Interviewer: The target is a bacterial glucosyl-3-phosphoglycerate phosphatase: MVSLKQKEFYFIRHGQTDHNCGKIEGEHLDIPLNKKGRSQAIAIEPLVTNLPLLLVWSSPLKRAKETADILLHKLSLERVETVEFSECTVAIWEKMREGERAESIESFLQTVTMGLERVLTEKGPSLIIAHGGIYFAICKILGIPTDGIIDNCVPVRFYFDKKEYLWQIGDCT

The starting nanobody, numbered sequentially like the target, is: QVQLVESGGALVQPGGSLRLSCAASGFTLDFVVVRWYRQAPGKEREWVAGMNIFIEQISYEDSVKGRFTISRDDARNTVYLQMNSLKPEDTAVYYCNVAFLGQYWGQGTQVTVSS

Computed backbone of the complex, before any changes:
């Protein structure tokens, strides 16, 4: 049984890659940020510096680690490489967006739940730097309705509304 | 099409019991959070109980703990709210809510606790 604490945290989808803009194709590639992706991360660095972060959790994939390097280079924050936040396959992504039920989706959601439980158990607030599939999974796990769309390097705040007794997302500005 | 239908609301005397049902159609209750809310006349809607079906986490508002129990029946794709030791202050329209790809609400079921 998993028990998720009701503590706020932040999420950033990595900066753009050439796969994201269609310049290269393929699945399961460990693609680095492209020039635009690096610029995106640089642009939001001042906002991230002002967040009350104690801990950062990063997907082990290059695009997430590079985003973290850019965002945090002036900060002395502990960073935890988190395999549970590795991106899902295209097939899982598409099925989740269609509302489909499958064991592969359940397995992916269980893995993300393990990572999220660690994030919420540690002292926070935390920042998660990961992927679109992870954003959508977190929303499903927390019962937040979403179409799964999140832009590269747009920070999102997750918080629990104790009055309505539900998780919500909001801007960091 | 996604639909939630609440049922089981009735008039009961103080100390009585009722079981509310929230039946879902158009999707399966498996990777969702189900919540019960209630709204008395002239008051804001308030959360009563919730079940995160995926991680099997159940929570209750303090005033109903020990009196209300949330449960589910997968075969009927239904979530229940068992309400015991009912008090006049439990009088309200009870709504079930599911967050899936969007927010979905039933139309509500009236519970009246009165002598």

All structures and binding effects here are computed, and none has been tested by experiment.

What does mutating the binder's arginine 35 to tryptophan, in CDR1, do?

Designer: Predicted affinity falls sharply. Arg35 rests against target Leu166, whereas the tryptophan design has no reliable docking arrangement. The rigid ring may not fit where a flexible chain does.

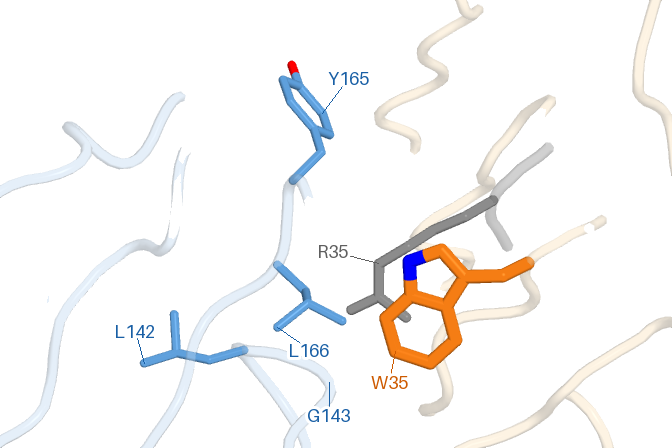
Arginine 35 to tryptophan, with the old side chain gray, the new one orange and target residues, including Leu166, blue. Each close-up shows one of several predicted models, with close polar atoms joined by dashes; the text counts only contacts that most of the models share.

Interviewer: And arginine 35 to methionine?

Designer: Predicted binding is weaker than in the starting design, which remains the running best. Again the binder's placement is uncertain. Flexibility alone seems insufficient, so arginine's charge or hydrogen bonding may matter.

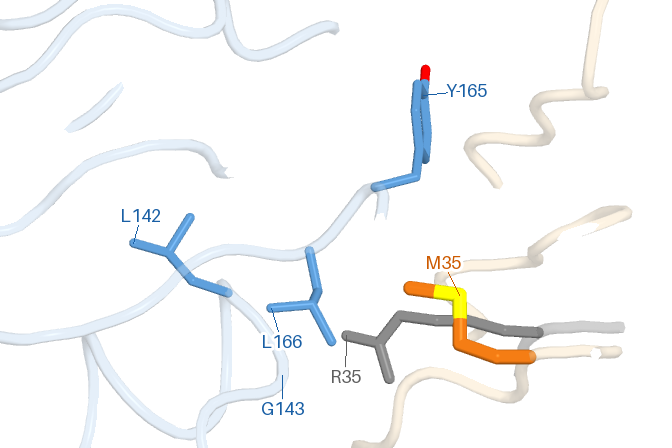
Arginine 35 to methionine, near target Gly143 and Leu166.

Interviewer: What about glutamate 56 to lysine, in CDR2?

Designer: That is computed to be favorable and becomes the running best. Glu56 only grazes target Met1, and Lys56 has no lasting partner. The charge reversal might matter at a distance, but the contacts don't explain the gain.

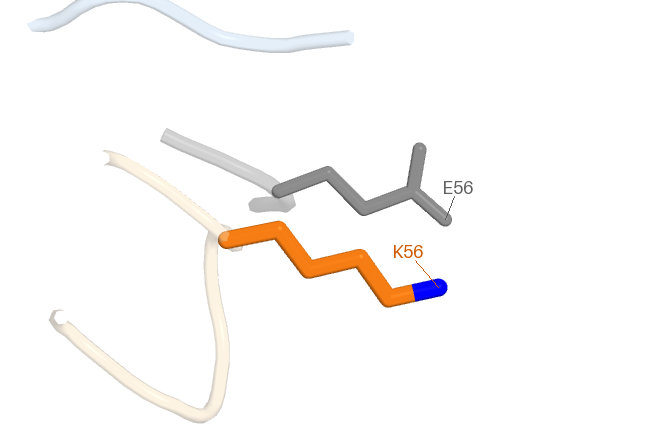
Glutamate 56 to lysine, with no target residue close enough to draw.

Interviewer: In the same loop, how does phenylalanine 54 to lysine fare?

Designer: It is expected to reduce affinity greatly. Phe54 lies against target Leu109 and Ile141, and with lysine no convincing complex emerges. Burying a charge on that hydrophobic patch is probably costly.

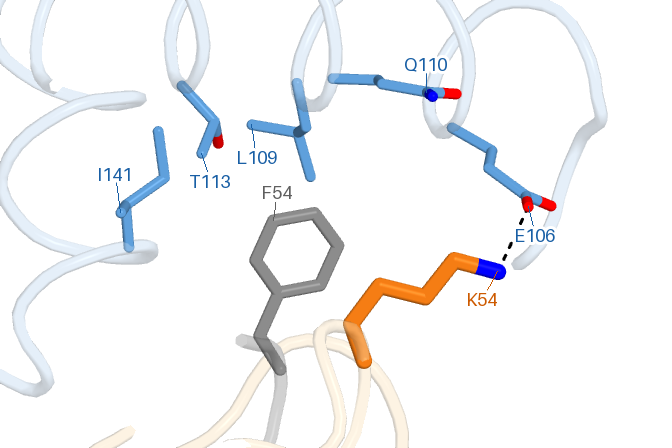
Phenylalanine 54 to lysine, near target Leu109 and Ile141.

Interviewer: Next door, isoleucine 55 to leucine?

Designer: Predicted binding is much stronger, making this the running best. Ile55 touches target Leu4; Leu55 keeps that contact and also reaches target Ile141. Moving the branch farther from the backbone may fit this nonpolar surface better.

Elsewhere, binder Thr28 gains a backbone hydrogen bond with target Gly99 and contact with Glu100, while binder Phe31 trades target Lys140 for Ile105. Binder Val33 and Tyr37 lose their respective contacts with target Leu166 and Glu164.

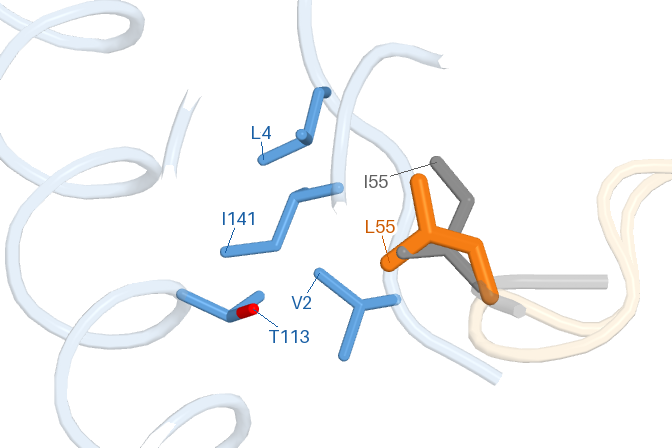
Isoleucine 55 to leucine, near target Leu4 and Ile141.

Interviewer: What happens with phenylalanine 54 to leucine?

Designer: Predicted affinity falls, so Phe54 stays. Leucine retains target Leu109 and Ile141 but misses Gln110, which the ring reaches in the running best. Although hydrogen bonds appear elsewhere, the patch seems to prefer a broader hydrophobic side chain.

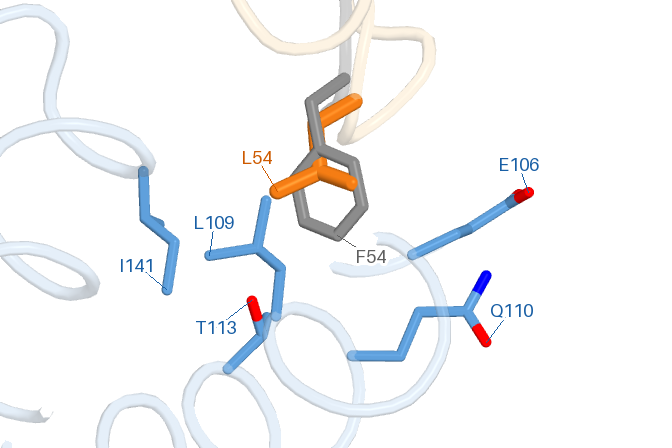
Phenylalanine 54 to leucine, near target Leu109, Gln110 and Ile141.

Interviewer: In CDR3, what about leucine 101 to alanine?

Designer: The mutation is computed to be unfavorable. Leu101 nestles against target Arg97 and Phe136, while alanine merely brushes Pro145. The binder shifts, making other contacts but losing those of its Thr28. Leucine's reach probably helps anchor the loop.

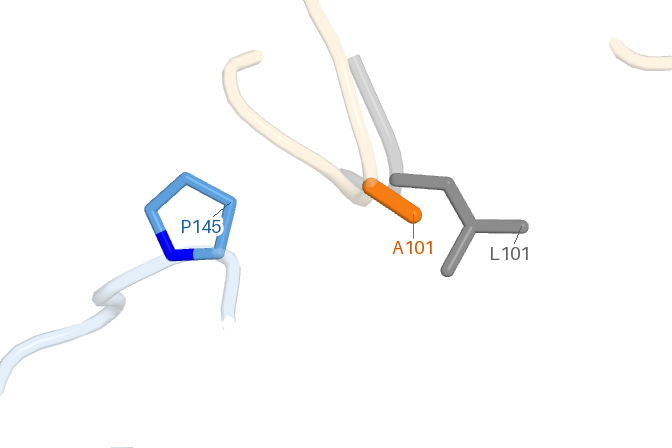
Leucine 101 to alanine, near target Pro145, with the old binder overlaid on the new pose.

Interviewer: Back in CDR2, leucine 55 to phenylalanine?

Designer: Predicted binding is far weaker. Leu55 fits against target Leu4 and Ile141, but the phenylalanine design cannot be placed with confidence. Isoleucine, leucine and phenylalanine are all hydrophobic, so shape likely decides here.

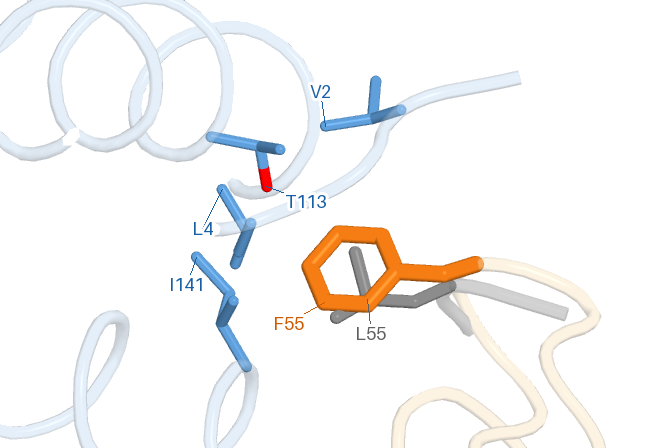
Leucine 55 to phenylalanine, near target Leu4 and Ile141.

Interviewer: How about phenylalanine 31 to asparagine, in CDR1?

Designer: Predicted affinity falls steeply. Phe31 spans Ile105, Glu106 and Leu109 on a target helix; asparagine keeps only Leu109. Contacts rearrange elsewhere, with binder Thr28 losing its hold. A small polar group apparently covers too little of the helix.

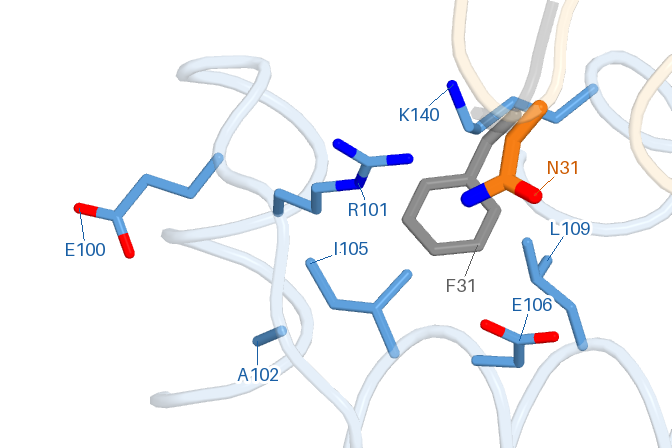
Phenylalanine 31 to asparagine, near target Ile105, Glu106 and Leu109.

Interviewer: And glutamine 103 to asparagine, in CDR3?

Designer: This is expected to enhance affinity, and it joins the running best. Both residues contact target Pro145. However, binder Arg35 now hydrogen bonds to the backbone of target Gly143, binder Ala99 meets that same glycine, and binder Leu101 forms a backbone hydrogen bond with target Asp147. The shorter side chain may let the loop settle closer.

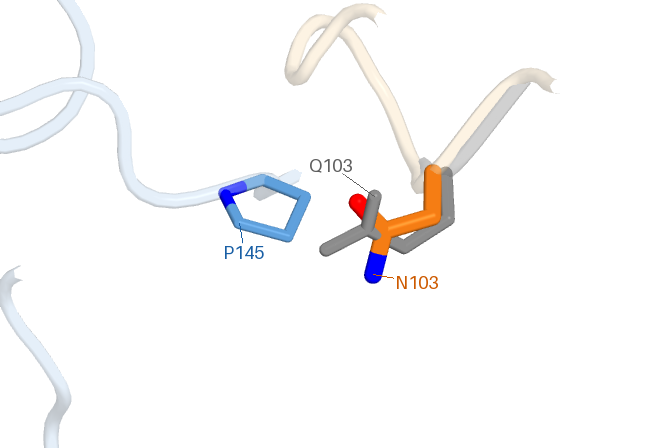
Glutamine 103 to asparagine, beside target Pro145.

Interviewer: What does the neighboring mutation, glycine 102 to arginine, do?

Designer: Predicted affinity is essentially unchanged, and Gly102 stays. Either residue only skims target Pro145 and Thr146, so the added side chain seems to find nothing to grip.

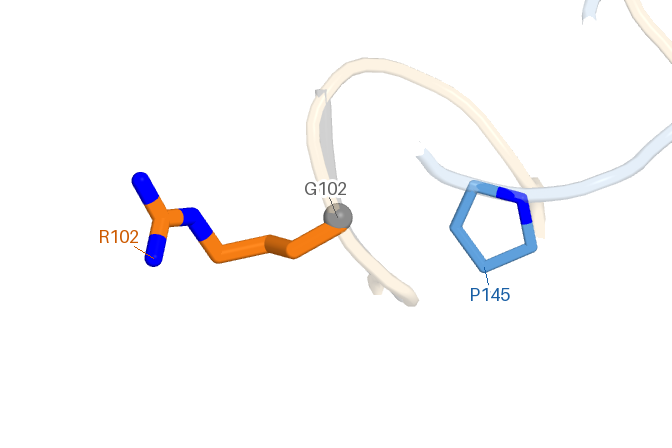
Glycine 102 to arginine, beside target Pro145.

Interviewer: In CDR1, phenylalanine 31 to leucine?

Designer: It is computed to be strongly unfavorable. Leucine holds target Ile105 but loses Glu106 and Leu109, and binder Phe27 and Thr28 let go of target Gly99. New framework salt bridges apparently cannot compensate. Hydrophobicity without the ring's breadth seems inadequate.

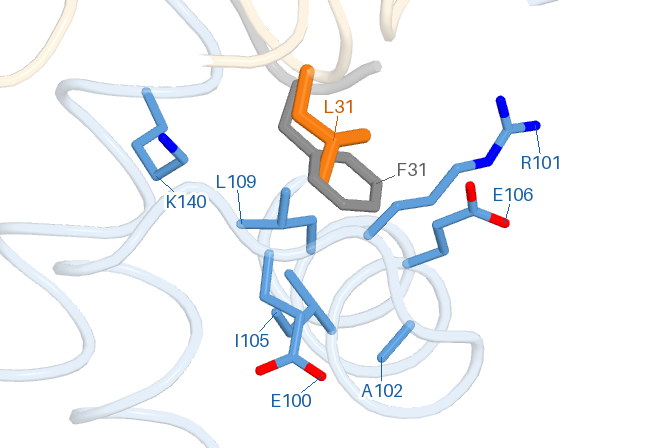
Phenylalanine 31 to leucine, near target Ile105, Glu106 and Leu109.

Interviewer: What about phenylalanine 100 to leucine, in CDR3?

Designer: Predicted binding is weaker than in the running best. The backbone hydrogen bond with target Thr146 survives, but the ring's contacts with target Arg97 and Gly99 disappear. Binder Phe27 and Thr28 also lose that glycine, suggesting that the ring helps seat CDR1.

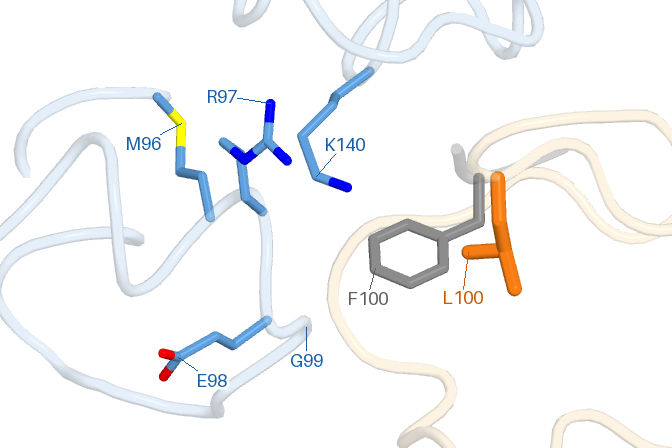
Phenylalanine 100 to leucine, near target Arg97 and Gly99.

Interviewer: And leucine 101 to valine?

Designer: That is expected to reduce affinity, so Leu101 stays. Valine touches target Arg97 and Asp147 but misses Phe136, and its backbone hydrogen bond moves from target Asp147 to Thr146. Like alanine, it is probably too short.

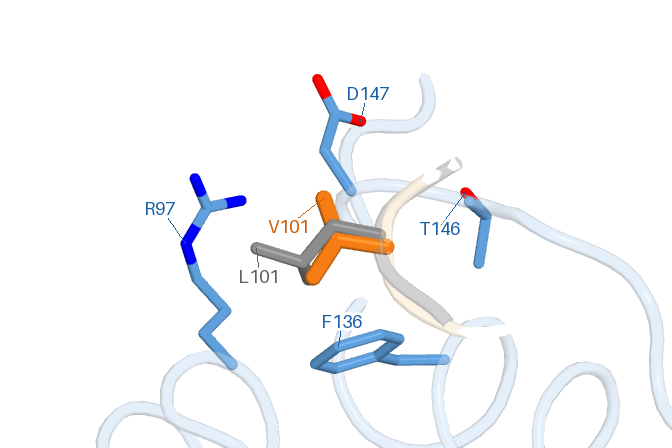
Leucine 101 to valine, near target Arg97, Phe136, Thr146 and Asp147.

Interviewer: How does phenylalanine 31 to tyrosine fare?

Designer: Predicted binding is about the same, so the running best stands. Tyrosine preserves the helix contacts, adds target Arg101 and hydrogen bonds to the backbone of target Ala102, while binder Phe54 loses target Ile141. These changes may offset each other, and the aromatic ring appears to be what counts.

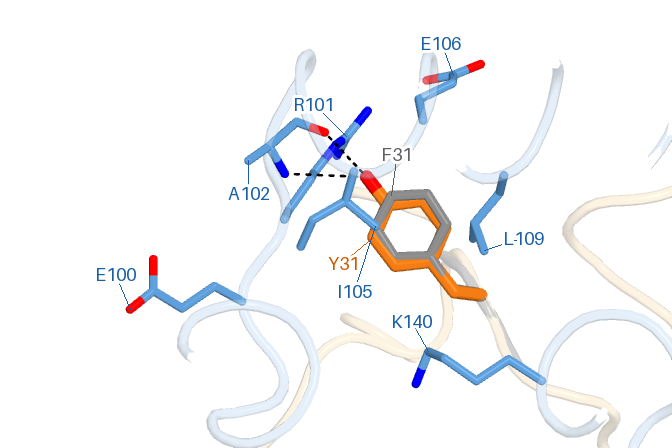
Phenylalanine 31 to tyrosine, near target Arg101, Ala102, Ile105 and Leu109.

Interviewer: Which design is best overall?

Designer: The one combining glutamate 56 to lysine, isoleucine 55 to leucine and glutamine 103 to asparagine. Its predicted binding is far stronger than at the start, and its interface is modeled with confidence.

Its sequence is: QVQLVESGGALVQPGGSLRLSCAASGFTLDFVVVRWYRQAPGKEREWVAGMNIFLKQISYEDSVKGRFTISRDDARNTVYLQMNSLKPEDTAVYYCNVAFLGNYWGQGTQVTVSS

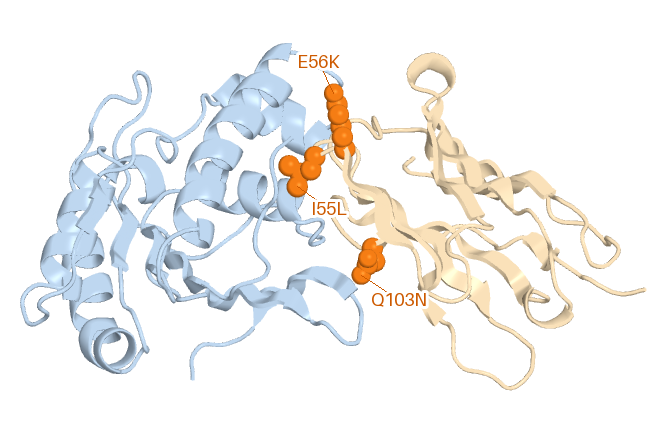
The final complex, with the target pale blue, the binder pale orange and the mutated side chains as orange spheres.

Interviewer: What does this target want from a binder?

Designer: The predictions favor aromatic rings against the target helix carrying Ile105 and Leu109: phenylalanine or tyrosine at binder position 31, and phenylalanine at 54. Leucine at 55 suits target Leu4 and Ile141. In CDR3, they favor Phe100 and Leu101 against target Arg97, with the leucine reaching Phe136, and the compact Asn103 beside target Pro145.

Polar contacts complete the modeled interface. The CDR3 backbone pairs with target Thr146 and Asp147, binder Thr28 and Arg35 hydrogen bond to the target backbone, and binder Asp30 forms a salt bridge with target Arg101. Lysine is preferred over glutamate at binder position 56, for unclear reasons.

On the binder, the predictions argue against smaller side chains at 31, 54, 100 and 101, lysine at 54, a bulky ring at 55, and hydrophobic replacements for Arg35.